Scientist: The target is the acid stress chaperone HdeA from Rhodobacterales: MKLVASAALALALTAPQAIAEDLAPDAWVSEASCADVVHRIKNPMDKTGISSPMTALAYVGAIFGYIEGYRAAQDLAITPDEFKKDVLGRCANMPEIPFKTSVEQAASDPA

The starting design is a 74-residue minibinder: RRRRRRRSSSEARRRAYQVGYYFKIGFIILIKKLRGDLSDEDRPILRRFLRRVASNPDLRSAFAAMVAAVLALL

Computed backbone of the complex, before any changes:
Amino acid sequence: MKLVASAALALALTAPQAIAEDLAPDAWVSEASCADVVHRIKNPMDKTGISSPMTALAYVGAIFGYIEGYRAAQDLAITPDEFKKDVLGRCANMPEIPFKTSVEQAASDPA
Amino acid sequence: RRRRRRRSSSEARRRAYQVGYYFKIGFIILIKKLRGDLSDEDRPILRRFLRRVASNPDLRSAFAAMVAAVLALL
């Protein structure tokens, strides 16, 4: 289980989450497929298998933050909104690839 | 392989992961505030989050994108 290795910063914040049985949203992003991401975006309040609607929204936040963080880290000229749309469009077209791969593809093959 | 001024894909992924964590916190906190559900335990988290955003100009634009995304969900 590599989820615990990613939690060092989360431990410092004492955030009110019951993550023992659930993947933390930030750790989940590192392993999510594009299908998982599209499903989460289309169903932002769906708490099936998640402890609360607030945790479900946290997943959406982690996805959008990852996209913006990658854009900023690579100093891309594309706007935040256009980059997000490009990534999510790639995910819709290639649901089987890892989400993080779609982000890297969008960054290296700008629209 | 030693990094200098450029970010490799792995370094960019690590940075993206960290910003994702801040967006995760920001989504929870902003939605709670808009709904009037912000607890006493949440206030230090919100205060620390806002201080981090205010002290870094790059995070200011990321914050604006986060706010826009939250509002689009409503």

How does it sit on the target?

Colleague: Every structure and effect here is computed rather than measured, with outcomes resting on a model's scoring of the interface. The binder lays its first helix along the target's helical stretch from Met54 to Gln74. Binder Ala12, Ala16 and Val19 cover the part from Gly65 to Gln74, while Phe23 and Phe27 meet target Gly61 and Phe64. Binder Arg13 and Lys24 form salt bridges with target Glu104 and Asp26, respectively, and the third helix touches target Pro44 and Phe64. Each round is compared with the template, the best design so far.

Scientist: What do R7L and K24A do?

Colleague: Predicted affinity is higher, and both enter the template. In the binder's opening loop, Leu7 still rests on target Ala73 but loses arginine's hydrogen bond to its backbone. Ala24 gives up the salt bridge and the contact with target Ala62, staying against Pro25 and Ala58. A small side chain may suit that nonpolar spot, though either substitution could be responsible.

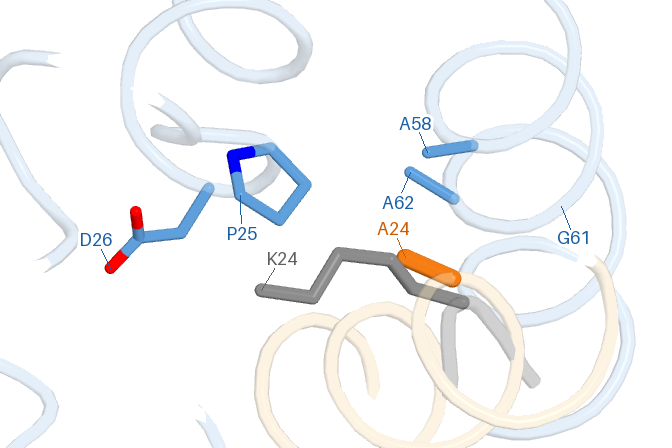
Binder K24A, with the old side chain gray, the new one orange, and target residues including Pro25, Asp26 and Ala58 blue. Dashes in these pictures mark polar contacts in a single prediction; a bond that most other predictions lack is treated as absent in the text.

Scientist: How about R4W with R48E?

Colleague: That pair comes out behind in the prediction and is dropped. Neither arginine has a steady target contact. Trp4 in the loop only grazes target Asp75, and Glu48 in the second helix stays unengaged. Elsewhere, binder Ile28 gains target Leu23, but packing against target Asp26 and Glu68 is lost, so the effect may be indirect.

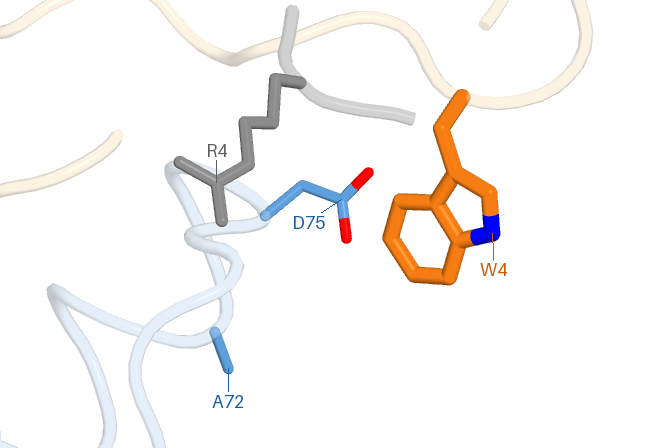
R4W near target Ala72 and Asp75, with the old binder laid onto the new pose.

Scientist: And Y21K with I25M?

Colleague: Predicted affinity is essentially unchanged, so the template stays. In the first helix, Tyr21 only brushes target Pro25, whereas Lys21 lies against Asp26. Position 25 has no steady partner either way. Binder Ser9 gains a hydrogen bond to target Tyr70, without evident net benefit.

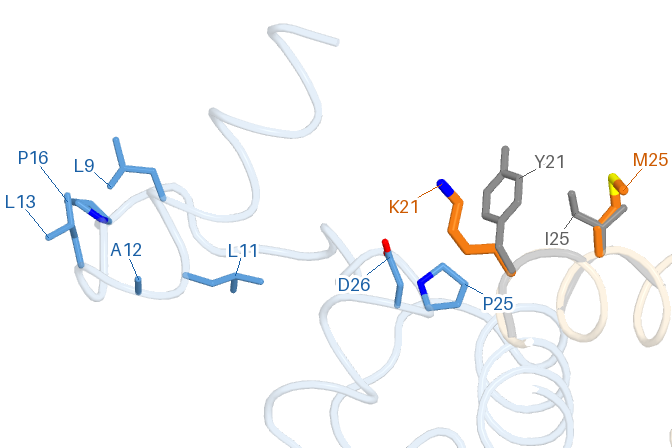
Y21K and I25M, with target residues including Pro25 and Asp26.

Scientist: What happens with A12Y and F27L?

Colleague: They are predicted to destabilize the complex severely and are not kept. In the template, Ala12 sits against target Tyr70 and Gln74, and Phe27 covers Val60, Gly61 and Phe64. The variant cannot be placed reliably, so its contacts are unknown. Tyrosine may be too bulky at position 12, but this round cannot separate the substitutions.

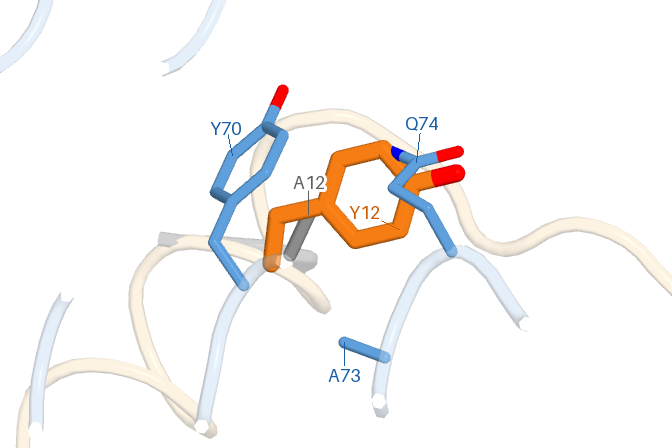
A12Y beside target Tyr70, Ala73 and Gln74, with the variant laid onto the earlier pose.

Scientist: What about R13K and A16M?

Colleague: The variant is far inferior by the score, and the template stands. Beforehand, Arg13 pairs with target Glu104 and Ala16 nestles among Tyr66, Gly69 and Tyr70; afterward, no trustworthy arrangement emerges. Lysine preserves the charge, so I suspect methionine more. Glycine lets a neighboring helix approach closely, which may leave little room for a long side chain.

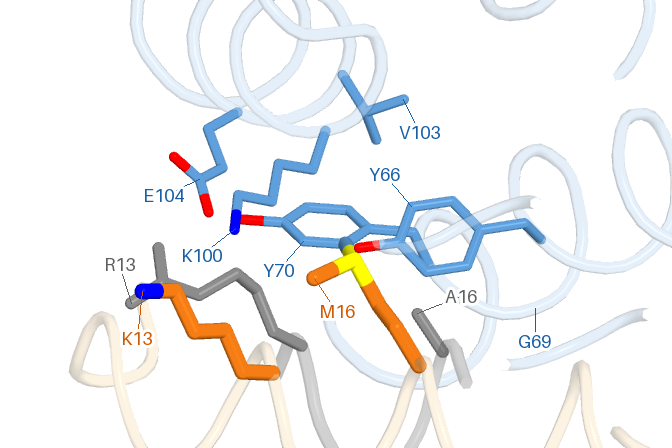
A16M and R13K, with target Tyr66, Gly69, Tyr70 and Glu104.

Scientist: How do R13E and Y17L fare?

Colleague: They come out ahead in the prediction and are carried forward. Glu13 trades the bridge to target Glu104 for one to Lys100 and leans on Tyr66, although the like-charged Glu104 remains close. Leu17 retains tyrosine's contacts with target Asp26, Val29 and Tyr66 but releases Ser30. The binder shifts, and its Ala24 reaches target Ala62. The new charge pairing, the more compact leucine or both may improve the seating.

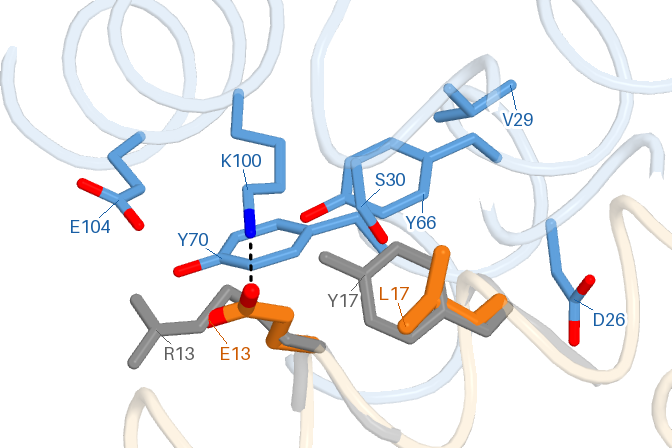
Y17L and R13E, with target Val29, Tyr66, Lys100 and Glu104.

Scientist: What do E41D and R47E change?

Colleague: The prediction is about level, and neither is adopted. Both lie in the binder's second helix and lack steady target contacts before and after, which probably explains why even a charge reversal matters little.

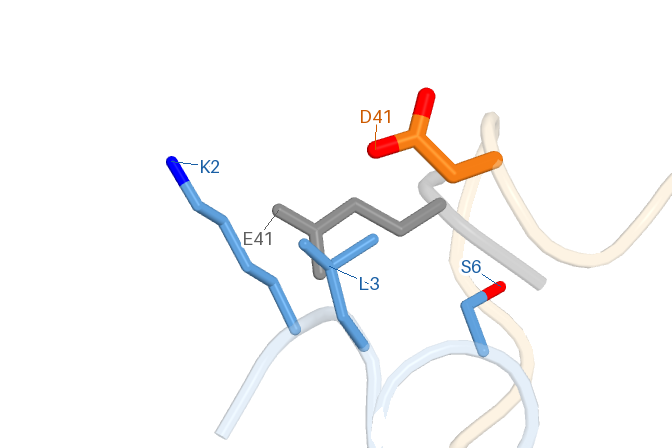
E41D, with target Lys2, Leu3 and Ser6.

Scientist: And A12L together with F23L?

Colleague: Predicted affinity is much lower, so both are discarded. Leu12 adds target Ala73 to alanine's contacts. Phe23 spans target Gly61, Phe64, Gly65 and Glu68, but leucine there reaches only Gly65. The binder moves: its Glu13 leaves target Tyr66, and its Phe27 exchanges Phe64 for Leu57. A flat ring may cover the glycine surface better, though extra bulk at position 12 could also displace the helix.

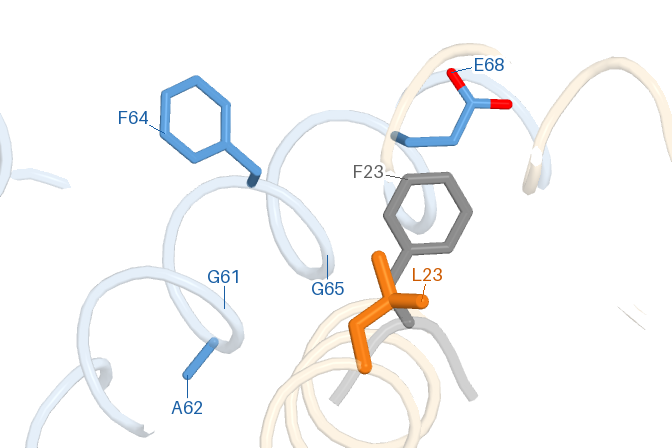
F23L, with target Gly61, Phe64, Gly65 and Glu68.

Scientist: What comes of A16D and D42E?

Colleague: The pair is computed to be strongly unfavorable and is set aside. No dependable pose results. Binder Asp42, in the second helix, has no steady target contact to lose, so the likelier cause is putting a charge where Ala16 fits against target Tyr66, Gly69 and Tyr70.

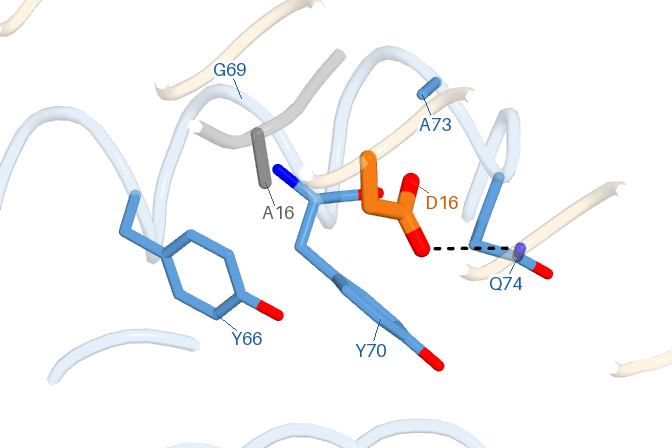
A16D, with target Tyr66, Gly69 and Tyr70.

Scientist: How about R6L and R15K?

Colleague: They roughly tie with the template by the score, so it stays. Loop position 6 holds no steady contact with either side chain. In the first helix, Lys15 rests on target Ala73 as arginine does, preserving both charge and packing.

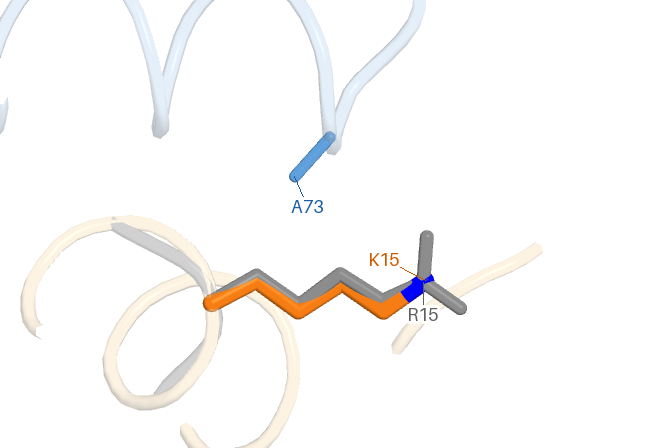
R15K beside target Ala73.

Scientist: What about R4F with F27L?

Colleague: This combination is predicted to stabilize the complex and becomes the template. Phe4 loses arginine's faint touch on target Asp75. Leu27 meets target Leu57 in place of Val60, Gly61 and Phe64. Binder Ile28 gains target Leu23, and third-helix Met66 gains Phe64, while binder Phe23 loses Glu68. Hydrophobic repacking may explain the gain, although neither substitution is isolated. Since Leu27 is accommodated here, A12Y looks the likelier problem in their earlier pairing.

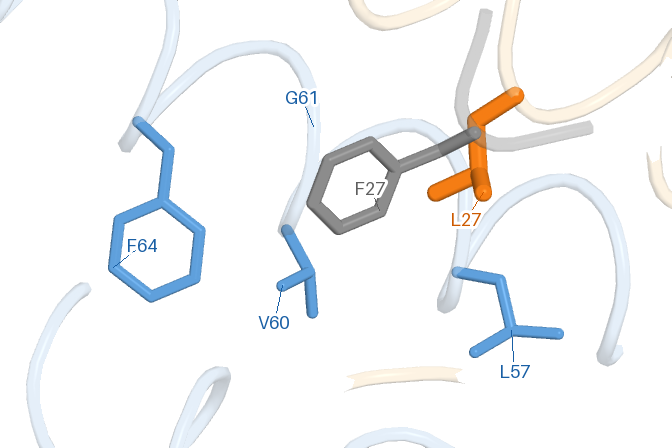
F27L, with target Leu57, Val60, Gly61 and Phe64.

Scientist: And A16V with I25M?

Colleague: That variant falls far behind in the prediction and is dropped. Its placement is too uncertain to read contacts. Binder Ile25 only skims target Leu23, and I25M appeared earlier in a neutral pair. That points toward position 16, where even branched valine may be too large against target Gly69 and the flanking tyrosines.

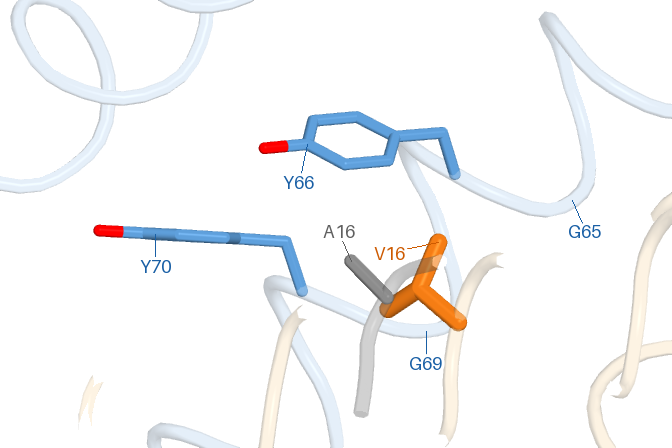
A16V, with target Gly65, Tyr66, Gly69 and Tyr70.

Scientist: What do F23Q and I31L do?

Colleague: Predicted affinity drops sharply, and the template is retained. Gln23 keeps target Gly61 and Gly65 but loses Phe64. Farther along the helix, Leu31 adds target Leu57 to the existing Met54 contact, while binder Ile28 loses target Leu23. Replacing an aromatic ring with a polar amide plausibly costs the most, though I31L may contribute.

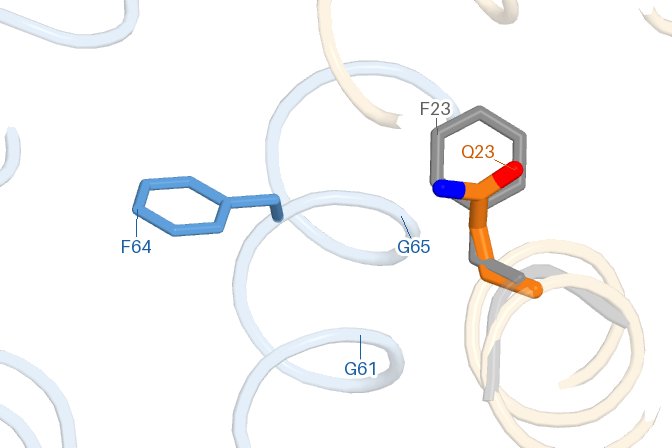
F23Q, with target Gly61, Phe64 and Gly65.

Scientist: How does the round with L7I and E13W go?

Colleague: It is computed to be highly unfavorable, and neither is kept. There is no reliable pose to inspect. Tryptophan cannot reproduce Glu13's salt bridge with target Lys100 and may crowd Tyr66. Isoleucine's branching near the backbone could also disturb the loop where Leu7 meets target Ala73.

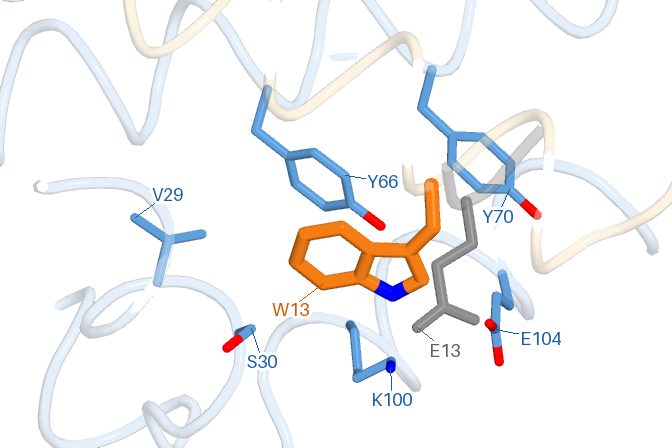
E13W, with target Tyr66, Lys100 and Glu104.

Scientist: What about R1N and S9R?

Colleague: The variant is superior by the score and becomes the template. Position 1, at the loop's tip, has no steady contact either way. In the first helix, Ser9 grazes target Tyr70, Gln74 and Glu104, whereas Arg9 grazes only Tyr70 and Gln74. Binder Tyr21 and Ile28 lose their packing against target Pro25 and Leu23, respectively. These contacts do not explain the gain.

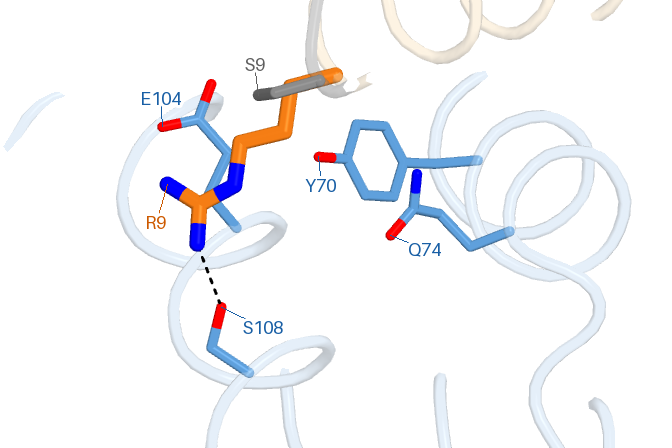
S9R, with target Tyr70, Gln74 and Glu104.

Scientist: And R6F with F23Y?

Colleague: They are predicted to destabilize the complex greatly, so the template holds. In it, Arg6 lies against target Gln74 and hydrogen bonds to its backbone; Phe6 does neither. Tyr23 keeps the contacts with target Gly61, Phe64 and Gly65, and binder Tyr21 regains Pro25. The cost may come from the lost loop anchor, from a hydroxyl in a close-packed site, or both.

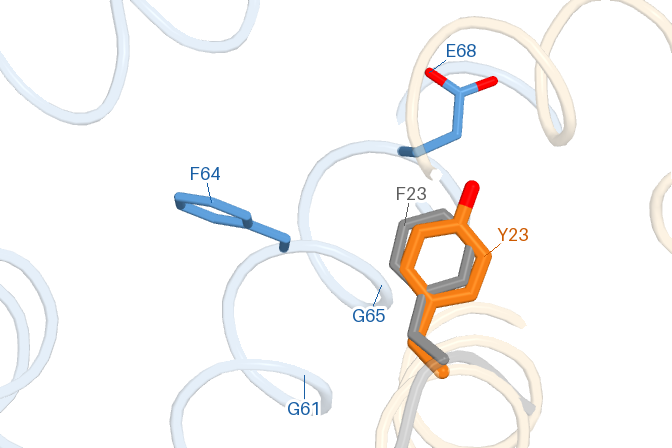
F23Y near target Gly61, Phe64 and Gly65, with the old binder laid onto the new pose.

Scientist: What happens with A12I and A24D?

Colleague: Predicted affinity is far lower, and both are rejected. The variant finds no convincing placement. Isoleucine adds bulk where Ala12 meets target Tyr70 and Gln74, and aspartate puts a charge where Ala24 faces nonpolar Pro25, Ala58 and Ala62, near acidic Asp26. Either could unseat the helix.

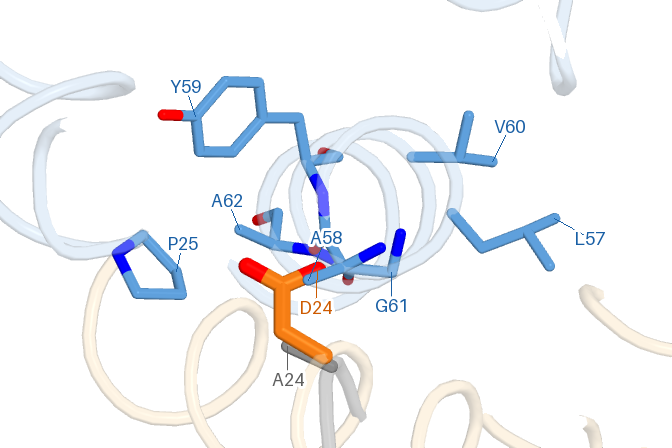
A24D near target Pro25, Ala58 and Ala62, with the variant laid onto the earlier pose.

Scientist: Which design is best overall?

Colleague: The one carrying R1N, R4F, R7L, S9R, R13E, Y17L, K24A and F27L. It comes out far ahead of the start in the prediction, with a confidently modelled interface.

Its sequence is: NRRFRRLSRSEAERRALQVGYYFAIGLIILIKKLRGDLSDEDRPILRRFLRRVASNPDLRSAFAAMVAAVLALL

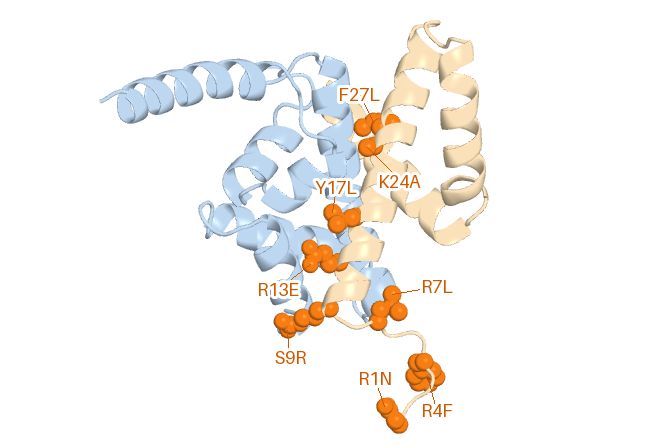
The whole final complex, with the target pale blue, the binder pale orange and side chains that differ from the start as orange spheres.

Scientist: What does this target want from a binder?

Colleague: The predictions favor a helix lying close against target Gly61, Gly65 and Gly69, though the paired substitutions make each preference an inference. On the binder, that means small alanines at 12, 16 and 24, and phenylalanine at 23 beside target Phe64. Aliphatic Leu17, Val19, Leu27, Ile28 and Ile31 extend the packing, and Glu13 pairs with target Lys100. Binder Arg6 and Leu7 hold the loop against target Ala73 and Gln74, while Met66 adds support from the third helix.

The predictions disfavor designs with larger residues at 12 or 16, aspartate at 16 or 24, tryptophan at 13, or leucine, glutamine or tyrosine at 23. The second-helix substitutions tried, which lack steady target contacts, bring no predicted benefit.